Student: Which surface does this antibody Fv cover on its target, a DUF4232 domain-containing protein from Streptomycetaceae?

Target sequence: MTSNLAISAEHGISGEGMELVHLKNTGSSSCTMHGFAGVDLKNGSDSVSVPRHSGGDVPTVKLAPGEGTDFVLYYPFNNSGGSGYTFTTMVITPPNETHSKTVSASINVPVQNPDDQGSDSGKLYLLAVGGGE

Starting Fv: VH: EVQLQESGPSLVKPSQTLSLTCSVTGDSITNNAWSWIRKFPGNKLEYMGYILYDGDTKYHPSLKSRISITRDTSKNQYYLQLNSVTTEDTATYYCASGGFSVWGAGTTVTVSS VL: DIVLTQSPATLSVTPGDSVSLSCRASQSVGRFLHWYQQKSHESPRLLIKYASTLESGIPSRFSGSGSGTDFTLSINSVETEDFGMYFCQQVKTSPATFGGGTKLEIK

Modelled complex:
Amino acid sequence: MTSNLAISAEHGISGEGMELVHLKNTGSSSCTMHGFAGVDLKNGSDSVSVPRHSGGDVPTVKLAPGEGTDFVLYYPFNNSGGSGYTFTTMVITPPNETHSKTVSASINVPVQNPDDQGSDSGKLYLLAVGGGE
Amino acid sequence: EVQLQESGPSLVKPSQTLSLTCSVTGDSITNNAWSWIRKFPGNKLEYMGYILYDGDTKYHPSLKSRISITRDTSKNQYYLQLNSVTTEDTATYYCASGGFSVWGAGTTVTVSS
Amino acid sequence: DIVLTQSPATLSVTPGDSVSLSCRASQSVGRFLHWYQQKSHESPRLLIKYASTLESGIPSRFSGSGSGTDFTLSINSVETEDFGMYFCQQVKTSPATFGGGTKLEIK
Repeated sequence: MTSNLAISAEHGISGEGMELVHLKNTGSSSCTMHGFAGVDLKNGSDSVSVPRHSGGDVPTVKLAPGEGTDFVLYYPFNNSGGSGYTFTTMVITPPNETHSKTVSASINVPVQNPDDQGSDSGKLYLLAVGGGE
Repeated sequence: EVQLQESGPSLVKPSQTLSLTCSVTGDSITNNAWSWIRKFPGNKLEYMGYILYDGDTKYHPSLKSRISITRDTSKNQYYLQLNSVTTEDTATYYCASGGFSVWGAGTTVTVSS
Repeated sequence: DIVLTQSPATLSVTPGDSVSLSCRASQSVGRFLHWYQQKSHESPRLLIKYASTLESGIPSRFSGSGSGTDFTLSINSVETEDFGMYFCQQVKTSPATFGGGTKLEIK
């Protein structure tokens, strides 16, 4: 149940385009999660749904009260010489839930740049909950 | 094309503050992340920390009490300050862009009386 | 801190040989491992990110594999410009740490 999760996010530890999203069970009962969170990046009326990386591990994660798990969102840094675009919030819907939580963000990405990007440098995507292993 | 250039003193006395500048061309430091990395004698690398496009910083925990990474967006430069240096801080210091795609050439700093 | 152990410390090869360099982590880092090259008198250069993703502009003779605690950098048919130091770096658990390096040298 989303209301029993504390959700937070932080930047990567080493200057990569990575956002680590933490989910902590604040309820009194164990819960399980399997699959992908839904993540929308927003700034005002602008919204982008973050694609899922299929083909990686998709574990089932069981959380006792007070335990947490995480998932990773990768984004490209803006290397284009322009100002890029900054998303200021993330709307996160846990796996198999319909209710979401909103957290503050500061995620700056390139604006759409038609022919310069390789597949590695231009990808915005997320991994399954517990799937960074 | 993004280019980075370190500058600063090559010799610093123990207990002083080490101050280095990274000059960035070809991109604005209000984009990307901007890192400091150092290489000790004996080929040991240490990730020191970064300043992000919004001015937020992250530091290596063992350096947290004496490191500061700041920027001047009008000069398109970012800076390393390392307080209370000892001979253990003798290293080649590199600045690097986020994702580590572009590095400066490095500047060697010796801490000695 | 997570310790990354690279082996061998030195690898002597003839151009044209194929080689594998090992990086082993003291605890799981998932796929959060990068590989760098540093030639004499040059800055480090990122080769592989997130265990297996080749950085743009890096020759396809380089590849990375592994996850968790055991990682490999492979070079198919070593060229003369490939000689130098190779480092792995984990970026999962603070502080980000580097391995001690493998020197690839001409036999």

Tutor: Mostly loops and neighbouring strands: the glycine-rich stretch from Glu10 to Met18, plus patches around Phe77, Ser106 and Glu133. Binder residues carry HC or LC for heavy or light chain, unlabelled residues are the target's, and numbering is sequential along each chain. Every structure and every shift in binding here is a computational estimate, not a measurement.

Student: HC Tyr50 hydrogen-bonds to the Gly12 backbone and lies against Ser14 and Gly15, while LC Val91 touches Glu16. With leucine and isoleucine in their respective places, how well does the Fv bind?

Tutor: Probably far less well, with no reliable pose. Leucine cannot make tyrosine's hydrogen bond, though either replacement could be responsible.

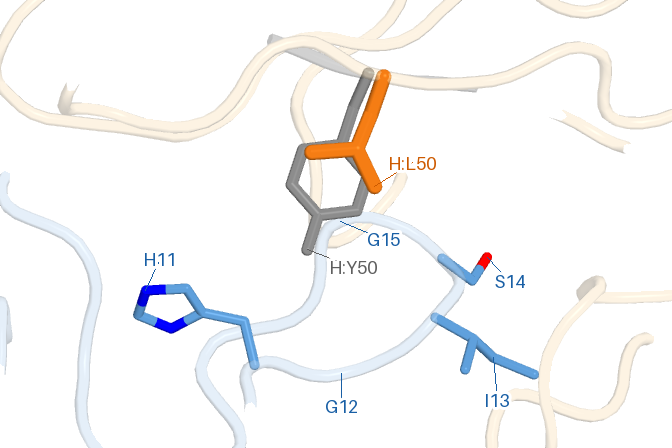
Leucine (orange) in place of HC Tyr50 (gray), overlaid on the baseline pose, with target residues His11 to Gly15 (blue). Each close-up shows one of several predicted models, with close polar atoms joined by dashes; the text goes by what most predictions agree on, which may be fewer bonds.

Student: LC Tyr50 rests against Tyr74. What's alanine in its place likely to do to binding?

Tutor: Likely diminish it greatly. No convincing complex emerges, which suggests a methyl group cannot stand in for the phenol ring.

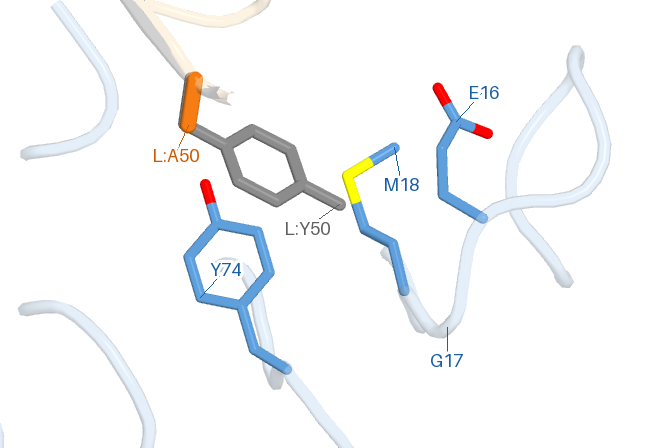
Alanine in place of LC Tyr50, overlaid on the baseline pose near Glu16 and Tyr74.

Student: HC Gly99 shares a backbone hydrogen bond with Gly15. Would alanine there, with phenylalanine in place of LC Tyr50 beside Tyr74, hurt the grip?

Tutor: Yes, predicted binding falls sharply, and the pose is uncertain. The variant adds a methyl and removes a hydroxyl, and cannot separate their effects.

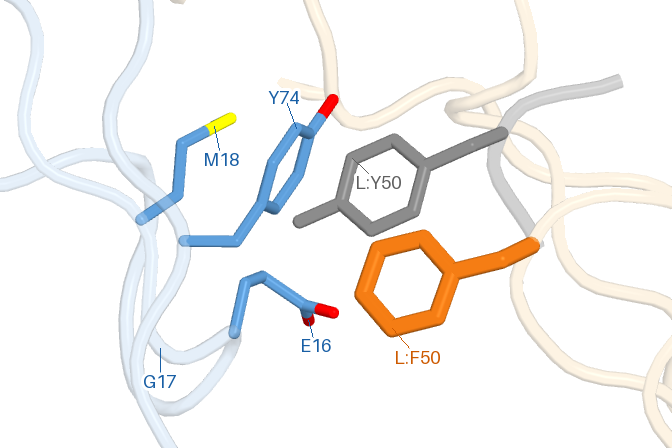
Phenylalanine in place of LC Tyr50, near Glu16 and Tyr74.

Student: HC Gly98 grazes Gly15 and Phe77. How is binding with alanine there and tyrosine in place of HC Gly99, Gly15's partner?

Tutor: Probably much poorer, without a dependable pose. The added bulk may crowd two closely approaching backbones.

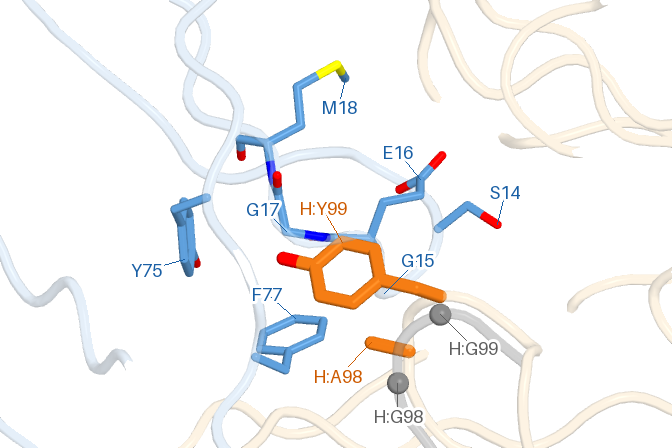
Alanine and tyrosine in place of HC Gly98 and HC Gly99, overlaid on the baseline pose near Gly15 and Phe77.

Student: LC Gln89 brushes Ser14, and LC Lys92 forms a salt bridge with Glu133. What are methionine and histidine, respectively, likely to do?

Tutor: Likely weaken binding severely. The placement is unresolved, but shorter, mostly neutral histidine could forfeit the salt bridge, and methionine may contribute.

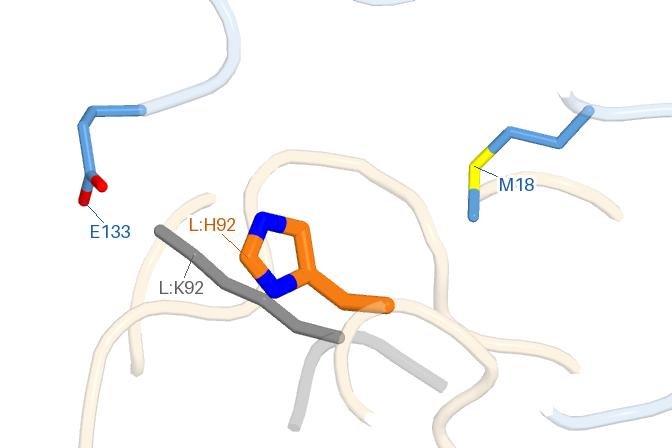
Histidine in place of LC Lys92, overlaid on the baseline pose near Met18 and Glu133.

Student: HC Tyr53 hydrogen-bonds to Tyr75 and the Ser106 and Asn108 backbones, and touches Phe77 and Ile107. HC Asp27 skims Asn78 and Asn79. Would arginine in place of HC Tyr53 and tyrosine in place of HC Asp27 hurt?

Tutor: Yes, the expected loss is large, with no trustworthy pose. Removing the well-connected ring is a plausible cause, though not an isolated one.

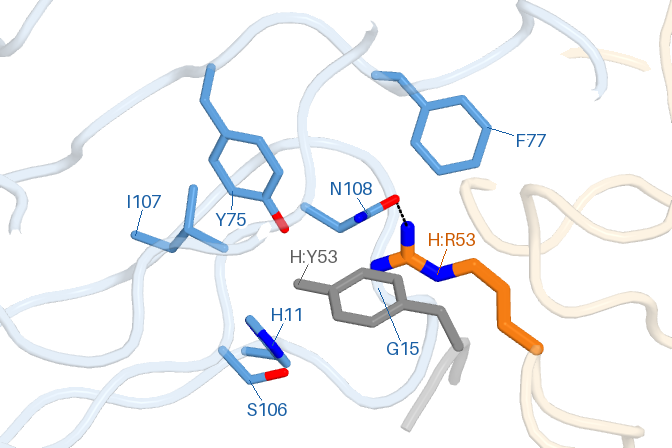
Arginine in place of HC Tyr53, near Tyr75, Phe77 and Asn108.

Student: HC Asp54 hydrogen-bonds to Ser106. How well does the Fv bind with alanine there?

Tutor: Probably far less well. No clear binding mode appears, so this polar contact seems important.

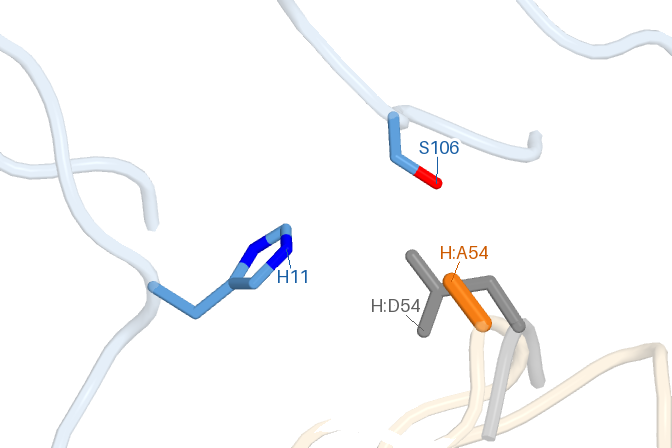
Alanine in place of HC Asp54, overlaid on the baseline pose near His11 and Ser106.

Student: What's isoleucine likely to do in place of both HC Gly99, bonded to Gly15, and LC Pro95, which scarcely reaches Ile13?

Tutor: Likely cut binding drastically, leaving the pose in doubt. A branched side chain may not fit beside Gly15, or losing proline may reshape its loop.

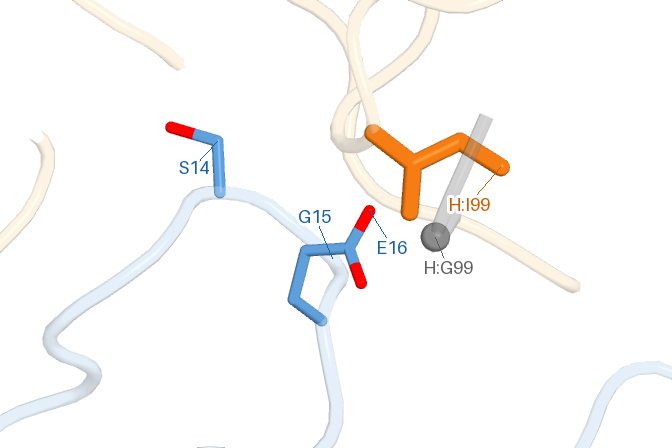
Isoleucine in place of HC Gly99, near Ser14, Gly15 and Glu16.

Student: HC Asn32 and HC Tyr53 both touch Phe77. Would glycine and asparagine, respectively, loosen the grip?

Tutor: Yes, greatly, in the prediction, and no pose is credible. Asparagine may be too short for tyrosine's contacts, and glycine may make its loop floppier. The starting design remains the baseline.

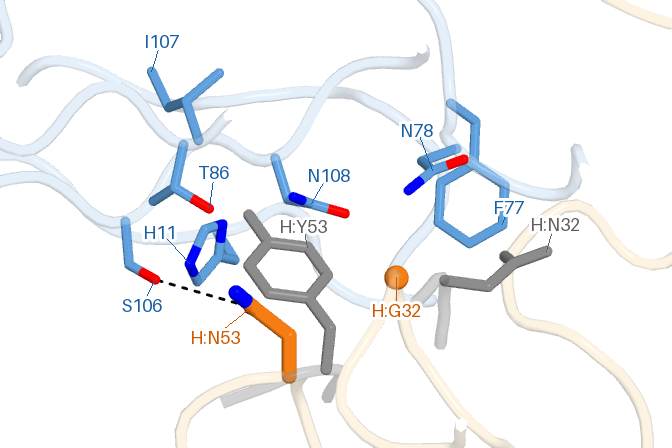
Glycine and asparagine in place of HC Asn32 and HC Tyr53, near Phe77 and Ser106.

Student: LC Phe32 lies against Met18, Val72 and Gly132. How is binding with asparagine there and alanine in place of HC Gly99, opposite Gly15?

Tutor: Probably better than before, and both replacements enter the baseline. LC Asn32 still touches Met18 and adds a hydrogen bond to Tyr74, while HC Ala99 keeps the Gly15 bond. Elsewhere, HC Asp54 gains a bond to His11, HC Asn31 loses Asn78, and HC Asn32 trades Phe77 for Asn79. A polar partner may suit Tyr74, but neither replacement earns the credit alone.

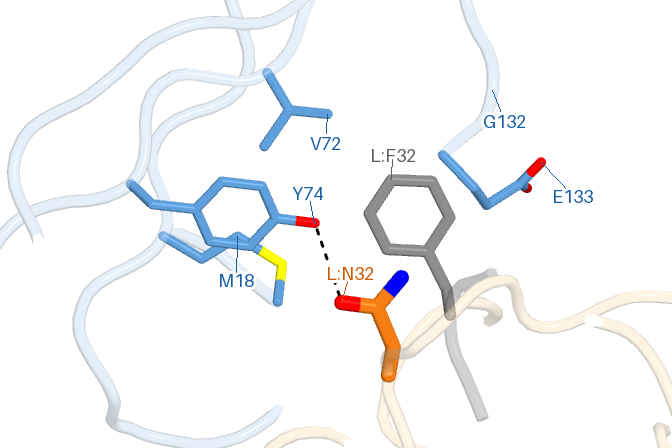
Asparagine in place of LC Phe32, near Met18, Val72 and Tyr74.

Student: HC Leu52 sits against His11 and Phe77. What's arginine in its place likely to do?

Tutor: Likely diminish binding. Arginine hydrogen-bonds to His11 and the Ser106 backbone but leaves Phe77, and HC Asp54 loses its His11 bond. The new bonds apparently don't repay the lost hydrophobic packing.

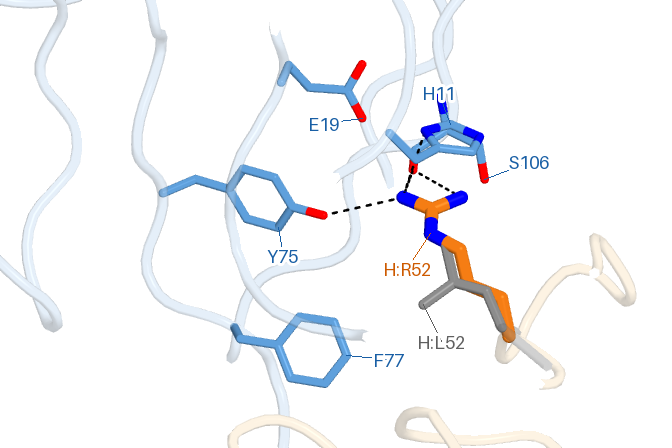
Arginine in place of HC Leu52, near His11, Phe77 and Ser106.

Student: LC Ser28 now only grazes Glu133, and LC His34 hydrogen-bonds to Glu16. Would tyrosine in place of each hurt?

Tutor: Yes, modelled binding drops steeply. LC Tyr28 reaches Gly132, but LC Tyr34 hardly meets Glu16, and LC Val91 loses it too. Disrupting the contacts around that carboxylate may explain the drop.

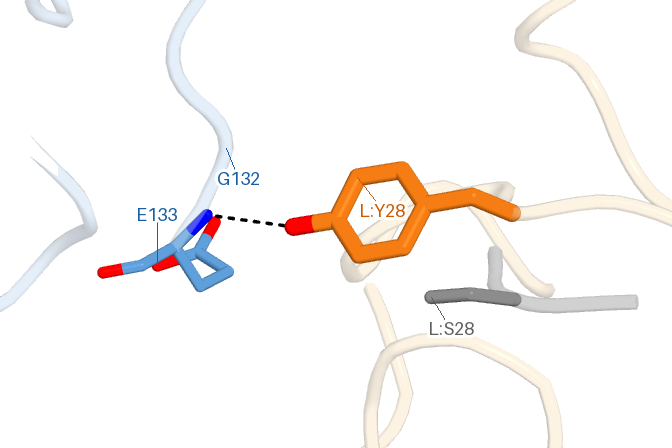
Tyrosine in place of LC Ser28, near Gly132 and Glu133.

Student: HC Ser35 makes only faint contact with Ser14. With glutamate in its place, how well does the Fv bind?

Tutor: Probably better, so this becomes the baseline. HC Glu35 touches Gly15 and hydrogen-bonds to its backbone, presumably spanning a gap that serine cannot. HC Tyr53 also regains its Tyr75 bond, though HC Tyr47 loses one to the Ser14 backbone.

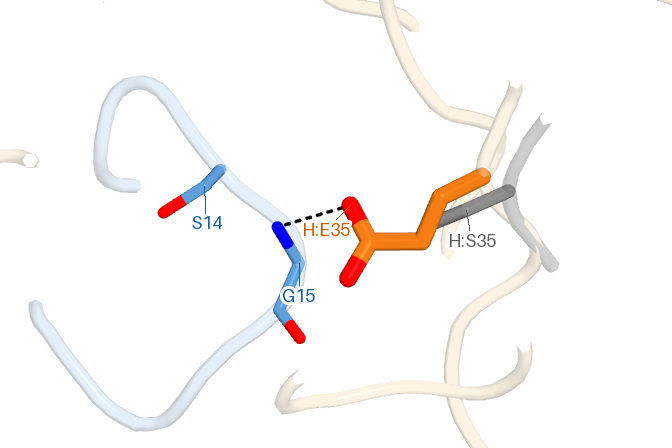
Glutamate in place of HC Ser35, near Ser14 and Gly15.

Student: HC Asp27 now touches Gly81. What's glutamate there likely to do, alongside histidine in place of HC Glu35, Gly15's new partner?

Tutor: Likely reduce binding greatly. HC Glu27 keeps Gly81, but HC His35 loses the Gly15 bond and merely brushes Ser14 and Glu16. The bond from HC Tyr53 to Tyr75 also goes. Despite some new contacts elsewhere, histidine seems a poor substitute for the carboxylate, though both replacements could matter.

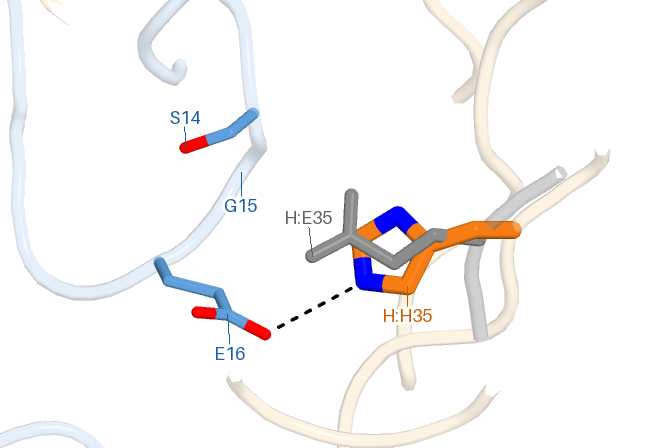
Histidine in place of HC Glu35, near Ser14, Gly15 and Glu16.

Student: Which design is best overall?

Tutor: The one carrying HC Glu35, HC Ala99 and LC Asn32. It is predicted to be far better than the start, with a confidently modelled interface: VH: EVQLQESGPSLVKPSQTLSLTCSVTGDSITNNAWEWIRKFPGNKLEYMGYILYDGDTKYHPSLKSRISITRDTSKNQYYLQLNSVTTEDTATYYCASGAFSVWGAGTTVTVSS VL: DIVLTQSPATLSVTPGDSVSLSCRASQSVGRNLHWYQQKSHESPRLLIKYASTLESGIPSRFSGSGSGTDFTLSINSVETEDFGMYFCQQVKTSPATFGGGTKLEIK

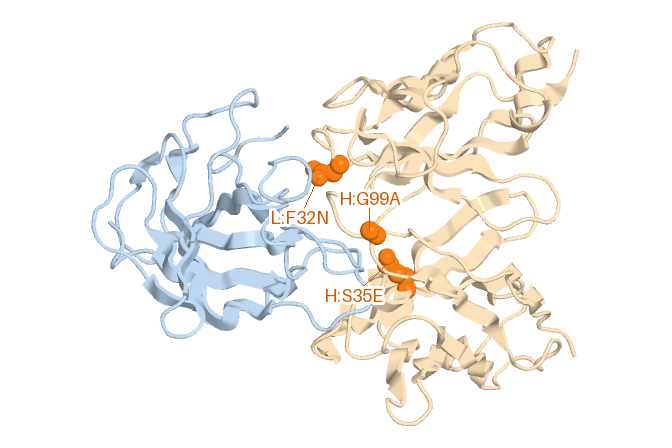
The final complex, with the target pale blue, the binder pale orange and the replaced side chains as orange spheres.

Student: So what does this target want from a binder?

Tutor: The predictions favor hydrogen bonds to the backbone of its glycine-rich loop, from HC Tyr50, the long carboxylate of HC Glu35 and the backbone of small HC Ala99. Around His11, Phe77 and Ser106, they favor hydrophobic HC Leu52, aromatic HC Tyr53 and acidic HC Asp54. Glu16 and Tyr74 appear to want polar partners: LC Asn32, LC His34 and LC Tyr50. That tyrosine hydrogen-bonds to Glu16 in the final model, which hints at why the phenylalanine variant fares poorly.

The predictions argue against trimming LC Tyr50 or HC Asp54 to alanine, or putting arginine in place of HC Leu52. Less certainly, since those replacements come in pairs, they discourage bulk at HC position 99 or LC position 34, and giving up HC Glu35, HC Tyr50 or HC Tyr53.